A minibinder and its variants against a STAS domain protein

The starting design is an 84-residue helical minibinder that lies against a largely helical face of a STAS domain-containing protein from Alphaproteobacteria.

Target: MSVRLNGNVIVLEGPCRVEDAEPLLGWLQADGSRVVELTAVEHLHTAVVQVLMALRPGIRGTGNDAFVRDWIVPALTTPEPADTMTQEG

Starting design: SALLIRMLRPFVRTFRITARGAEHGYPIPKEVLDKAEEVRKALRNGTITKRLAKEFVRAVREYYGGSLSRLLNITDREIDKLPD

Computed backbone of the complex, before any changes:
Amino acid sequence: MSVRLNGNVIVLEGPCRVEDAEPLLGWLQADGSRVVELTAVEHLHTAVVQVLMALRPGIRGTGNDAFVRDWIVPALTTPEPADTMTQEG
Amino acid sequence: SALLIRMLRPFVRTFRITARGAEHGYPIPKEVLDKAEEVRKALRNGTITKRLAKEFVRAVREYYGGSLSRLLNITDREIDKLPD
């Protein structure tokens, strides 16, 4: 399994596949203050990205893949205008 | 409705970002991308319907092959609350 819990840090490493998404989701739902460490990541399946986009935990590292580093991590760490916040109404 | 927007938007954003990775091994079926774009426009324009949201979730569920069913089931229940 490419996902493991180490204290309050969820470590993703190597090729994170579709089956890693459910453990990740469960750990972030259990404690929303958990941080996700990406330093050793080589690939993130879209389902794993989906969990991170939905829950938007704290992120550490940028991984070992240019697409993860240049496109995915910035998307996870950059606030979306109005779209990621509670509506005023 | 606001909750539905909050639940659908992360799905749309995920597919828009990962689709840029076609040359980097992120193959997303055209049906999923087309539905995501329809949903994106509908959310932006305030024209999202129960039918469109259901069609999108069905396509996403097929793409994930059973993964994330908890998140998708919650999303489906919120869609069911929309007026027809």

Binder helix 1 runs across target T46, V49, Q50 and M53 and reaches F67 and W71. Helix 3 also meets target T46, while the start of helix 4 contacts target E22. All structures and binding effects here are computed, not measured. Each variant edits the reference, meaning the best binder so far, and is compared with it.

Q: Binder R70, in helix 4, forms a salt bridge with target E22. What does R70K do?

A: It is predicted to be tolerated, and the reference stays. Lysine makes no steady target contact, which suggests that the bridge contributes little.

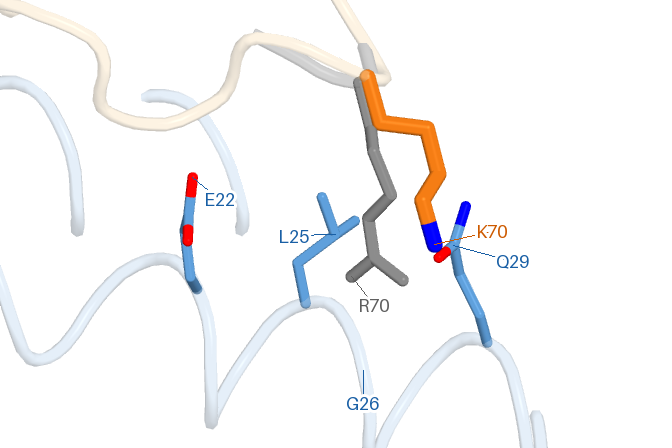
R70K near target E22, L25, G26 and Q29, with the old side chain gray, the new one orange and target residues blue. Throughout, dashed lines are the polar contacts of just the one model drawn; the text follows the consensus of the predictions, so the two can differ.

Q: What if R70H replaces that same bridging arginine?

A: The calculation is indifferent, so R70 remains. Histidine only grazes target E22, again implying a dispensable charge pair.

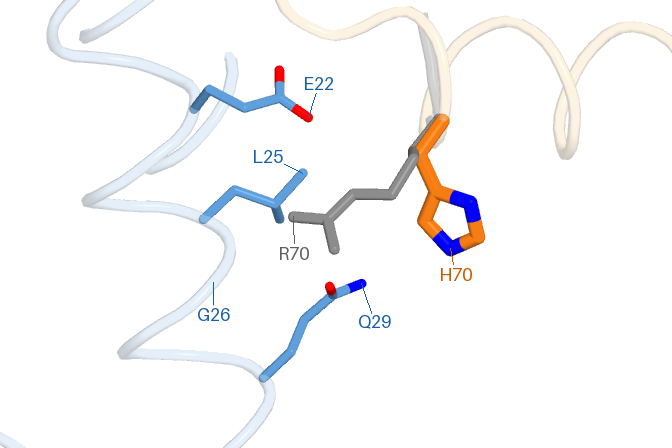
R70H beside target E22, L25, G26 and Q29.

Q: R20, in binder helix 1, rests against target F67 and W71. How does R20K fare?

A: It matches the reference in silico and is not kept. Lysine touches the same rings, so either long side chain seems to serve.

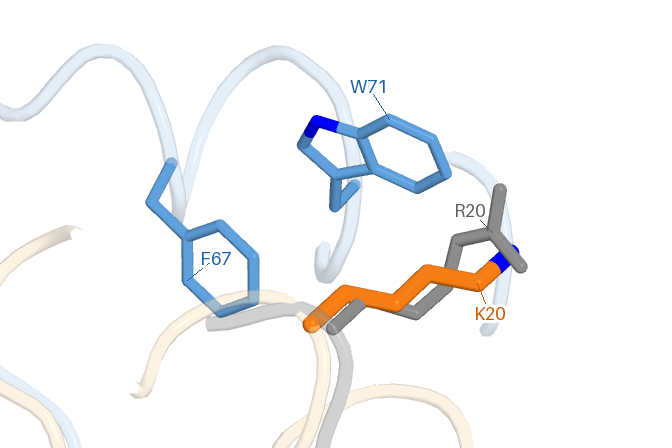
R20K with target F67 and W71.

Q: Nearby, binder I17 nestles against target W71, I72 and A75. What follows from I17V?

A: Predicted binding holds level, and I17 stays. The shorter valine trades target W71 for M53, apparently preserving enough nonpolar contact.

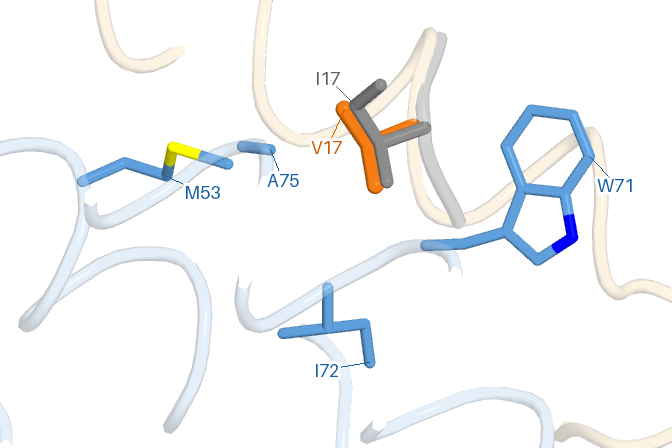
I17V among target M53, W71, I72 and A75.

Q: R9E reverses a helix 1 charge that pairs with target D83. What is the effect?

A: The reversal is predicted to be tolerated but is not adopted. The salt bridge disappears and binder P10 gains a backbone hydrogen bond to target Q50. The bridge seems inessential.

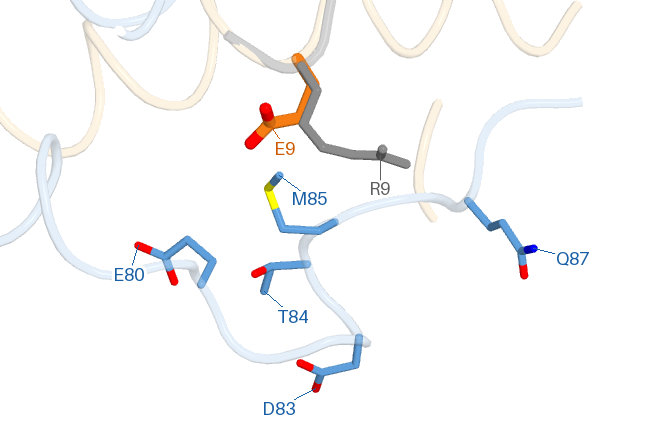
R9E near target E80, D83, T84, M85 and Q87.

Q: Binder F11, in helix 1, leans on target Q50, while K41, in helix 2, has no steady target contact. What do F11M and K41R do together?

A: The pair is predicted to boost binding and enters the reference. M11 still meets target Q50 and adds a backbone hydrogen bond to it, binder R70 hydrogen-bonds to target Q29, and R41 stays unengaged. Flexible methionine may fit more easily than a ring, but neither edit can be credited alone.

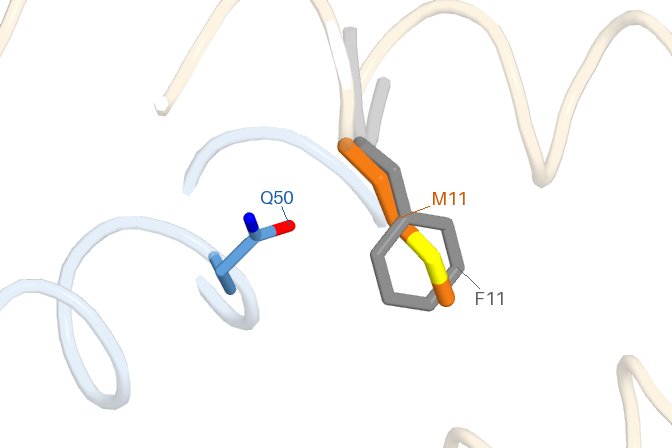
F11M beside target Q50.

Q: L4, early in binder helix 1, has no lasting contact with the target. How does L4A compare?

A: It outperforms the reference by a wide margin in silico and replaces it. Alanine is equally unengaged, but binder T18 gains a hydrogen bond to target T46 and binder Y63 meets target H45, while R70 loses its bond to target Q29. The effect is presumably indirect, perhaps through how the helix settles.

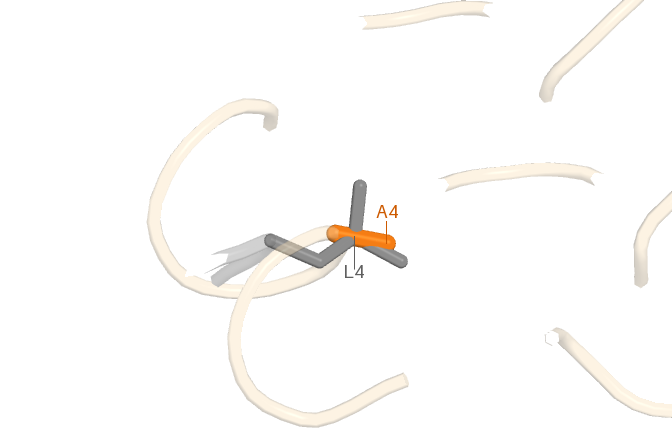
L4A, with no target residue close enough to draw.

Q: Binder V60, in helix 3, skims target Q50, and L71, in helix 4, lies against target L25. What comes of V60A with L71G?

A: The calculation strongly disfavors the pair, which is dropped. A60 loses contact, G71 only brushes target L25 and Q29, and the intervening loop loses hydrogen bonds to target V18 and E22, despite gains elsewhere. Lost nonpolar bulk or a glycine-loosened helix could be responsible, but the edits cannot be separated.

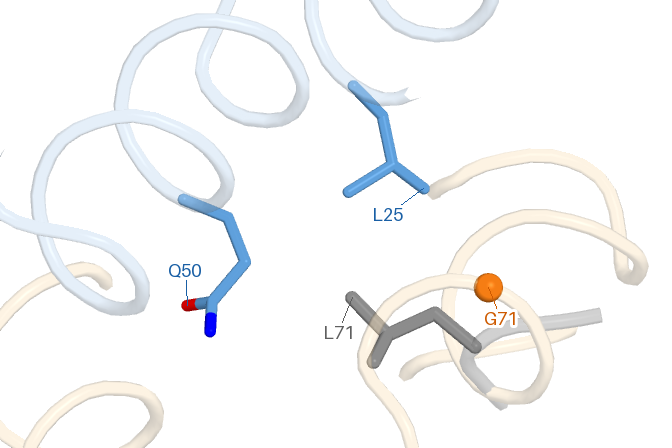
L71G with target L25 and Q50.

Q: Binder loop residue Y26 covers target H43, L44 and F67. What happens with Y26R?

A: The variant ties in silico, leaving Y26 in place. Arginine finds no steady partner, so the contacts do not explain the tie.

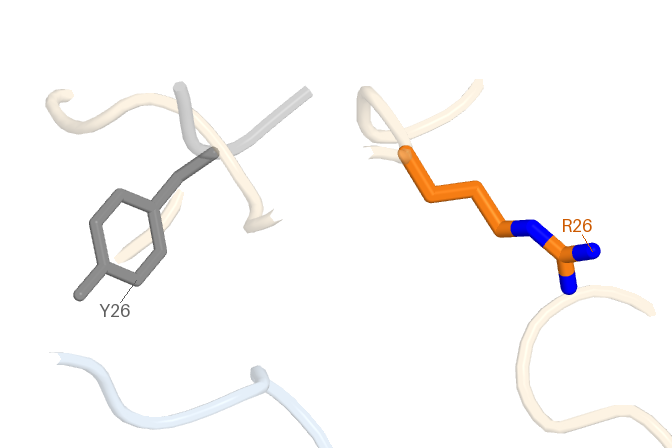
Y26R, with the old binder laid onto the new pose and no target residue close enough to draw.

Q: Binder I28, also in a loop, lightly touches target T46. What about I28M?

A: It is predicted to diminish binding sharply and is discarded. Methionine presses more fully on target T46, but binder T18 loses its hydrogen bond there, and contacts with target H45 and I72 are lost. The longer side chain may displace its neighbors.

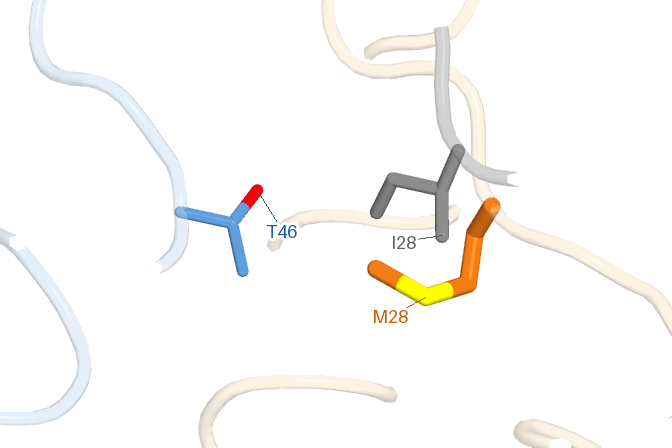
I28M next to target T46.

Q: F15, in binder helix 1, sets its ring against target T46. How does F15D perform?

A: It underperforms severely in silico, so F15 stays. Aspartate hydrogen-bonds to target Q50, but binder T18 loses its bond to target T46 and binder I17 leaves target I72 and A75. A small charged group probably cannot replace the ring's nonpolar cover.

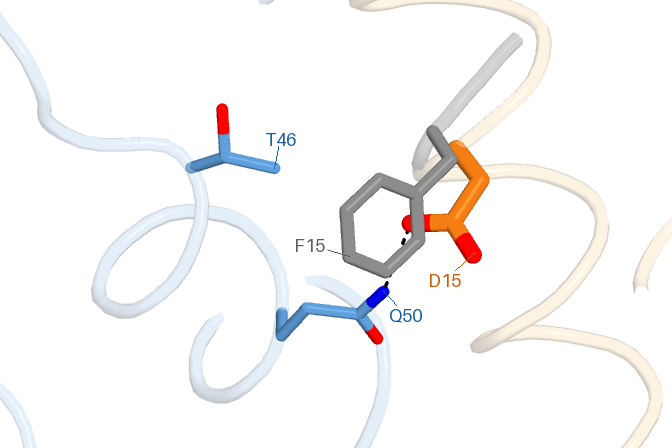
F15D with target T46 and Q50.

Q: Binder loop residue L68 contacts target A21, L25, A47 and V51, with a backbone hydrogen bond to E22. What does L68A bring?

A: It is predicted to be advantageous and joins the reference. Alanine makes only glancing contacts, and some packing elsewhere is lost. However, the backbones of binder S69 and R70 now hydrogen-bond to target E22, and R70 bonds to target Q29. A smaller residue may let helix 4 seat better.

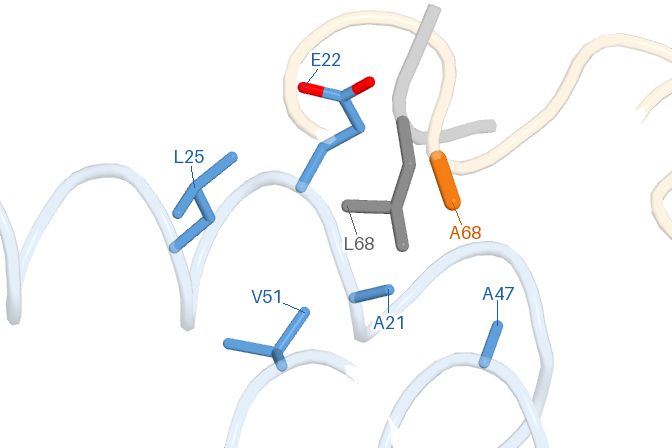
L68A among target A21, E22, L25, A47 and V51.

Q: G25, in a binder loop, just reaches target H43. How is G25Y judged?

A: The calculation disfavors it, and glycine remains. Tyrosine lies against target H43, but binder H24 leaves target F67 and binder I17 leaves target I72 and A75. The loop may need glycine's flexibility or small size.

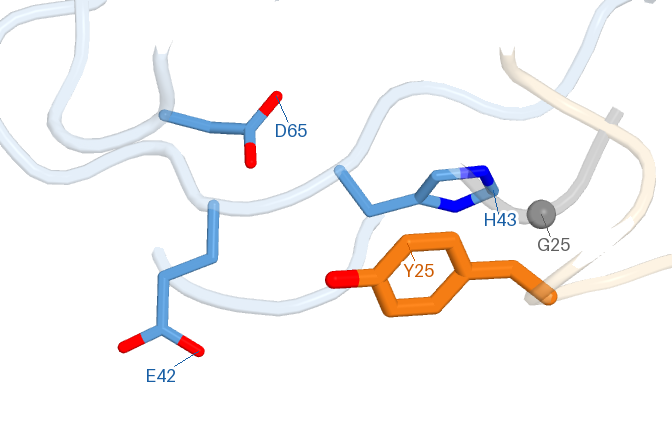
G25Y near target E42, H43 and D65.

Q: P27, in the same loop, has no steady target partner. Does P27F matter?

A: It is favored by the calculation and carried forward. Phenylalanine has no steady partner either. Binder Y63 regains target T46, while binder T18 and Y26 lose target V49 and I72, respectively. Replacing proline may reshape the loop, though the contacts offer no clear explanation.

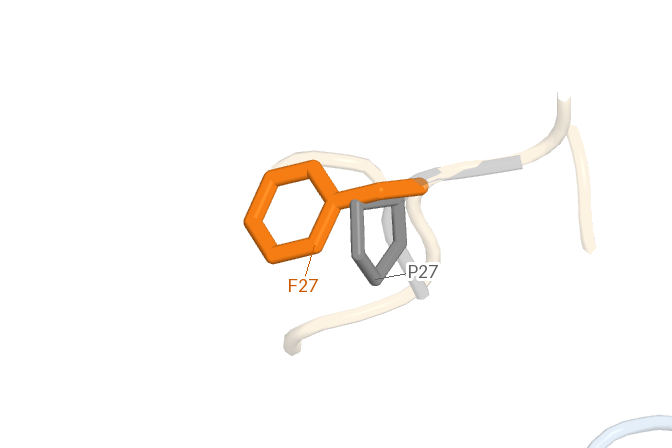
P27F, with no target residue within drawing range.

Q: Binder R13, in helix 1, touches target M53 and A75, bonds to the A75 backbone and pairs with E80, close to the like-charged R56. Binder I17 now meets target W71 and A75. What do R13T and I17V do together?

A: They are predicted to be tolerated, and neither is kept. T13 retains only target M53, and V17 touches target W71 and I72. Relief from charge repulsion may offset the lost polar bonds.

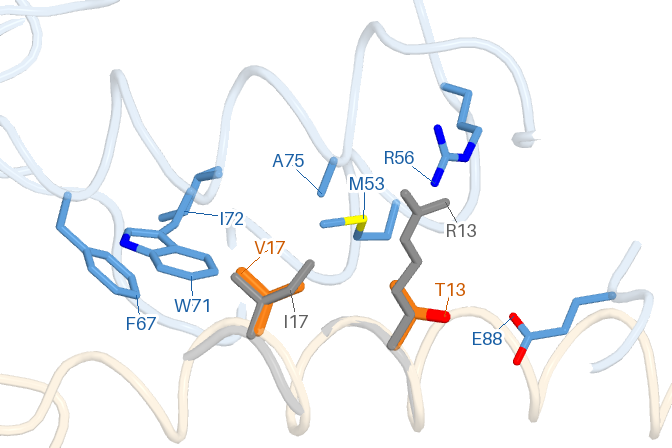
R13T and I17V with target M53, R56, F67, W71, I72 and A75.

Q: L72, in binder helix 4, makes marginal contact with target Q50. What results from L72R?

A: The edit is predicted to be damaging and is set aside. Arginine finds no steady target contact, and binder R13 loses its salt bridge to target E80, although other contacts form. Leucine may help position helix 4.

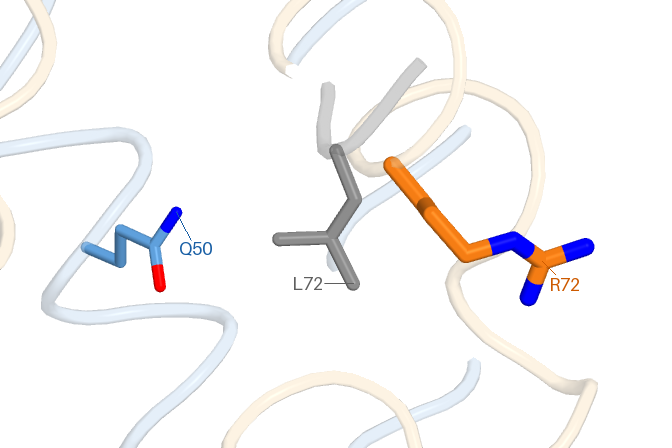
L72R near target Q50.

Q: Binder M11, in helix 1, now only brushes target Q50. How does M11N fare?

A: It underperforms the reference heavily in silico, so M11 stays. The complex cannot be modelled reliably, leaving no contacts to interpret. Asparagine is polar and a poor helix former, so it may undermine a structure that methionine and phenylalanine both support.

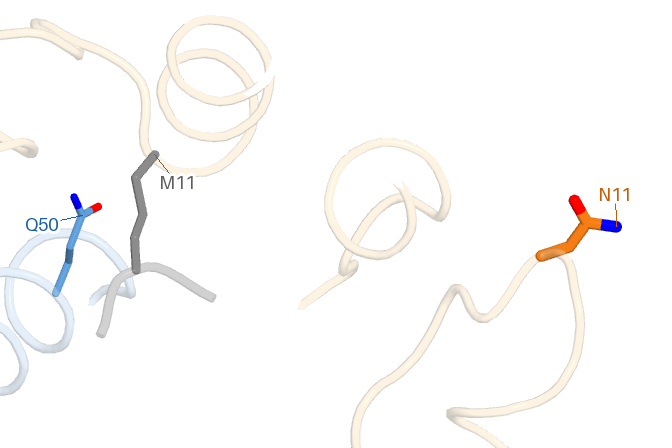
M11N near target Q50, with the variant laid onto the earlier design's pose.

The best design overall carries L4A, F11M, P27F, K41R and L68A. It far outperforms the start in silico, and its interface is modelled with confidence.

Final design: SALAIRMLRPMVRTFRITARGAEHGYFIPKEVLDKAEEVRRALRNGTITKRLAKEFVRAVREYYGGSASRLLNITDREIDKLPD

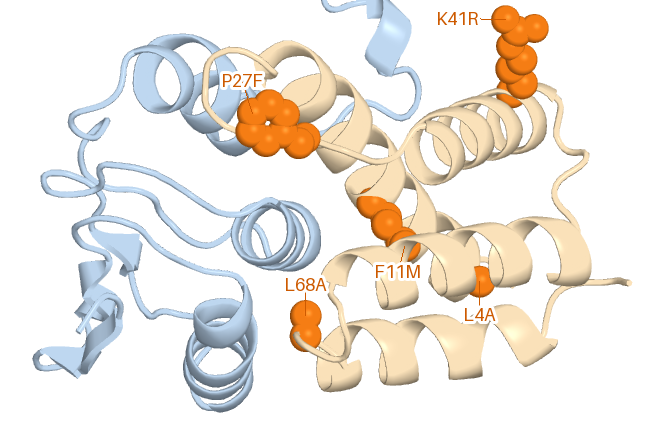
The final complex, with the target pale blue, the binder pale orange and side chains that differ from the start as orange spheres.

Against this target, the predictions favor a largely uncharged central surface. Binder P10, T14, F15 and T18 cover target T46, V49, Q50, M53 and A54, with binder Y63 and Y64 adding aromatic contact around T46. Near target F67, W71 and A75, binder position 17 accepts isoleucine or valine, and position 20 arginine or lysine. Helix 4 offers backbone hydrogen bonds from positions 69 and 70 to target E22, and nonpolar L71 to target L25 and V51.

The calculations also favor alanine at binder positions 4 and 68, phenylalanine at 27, and methionine at 11, introduced alongside R41. The salt bridges from positions 9 and 70 appear optional. The predictions argue against aspartate at 15, asparagine at 11, arginine at 72, tyrosine at 25, methionine at 28, and trimming 60 and 71 together.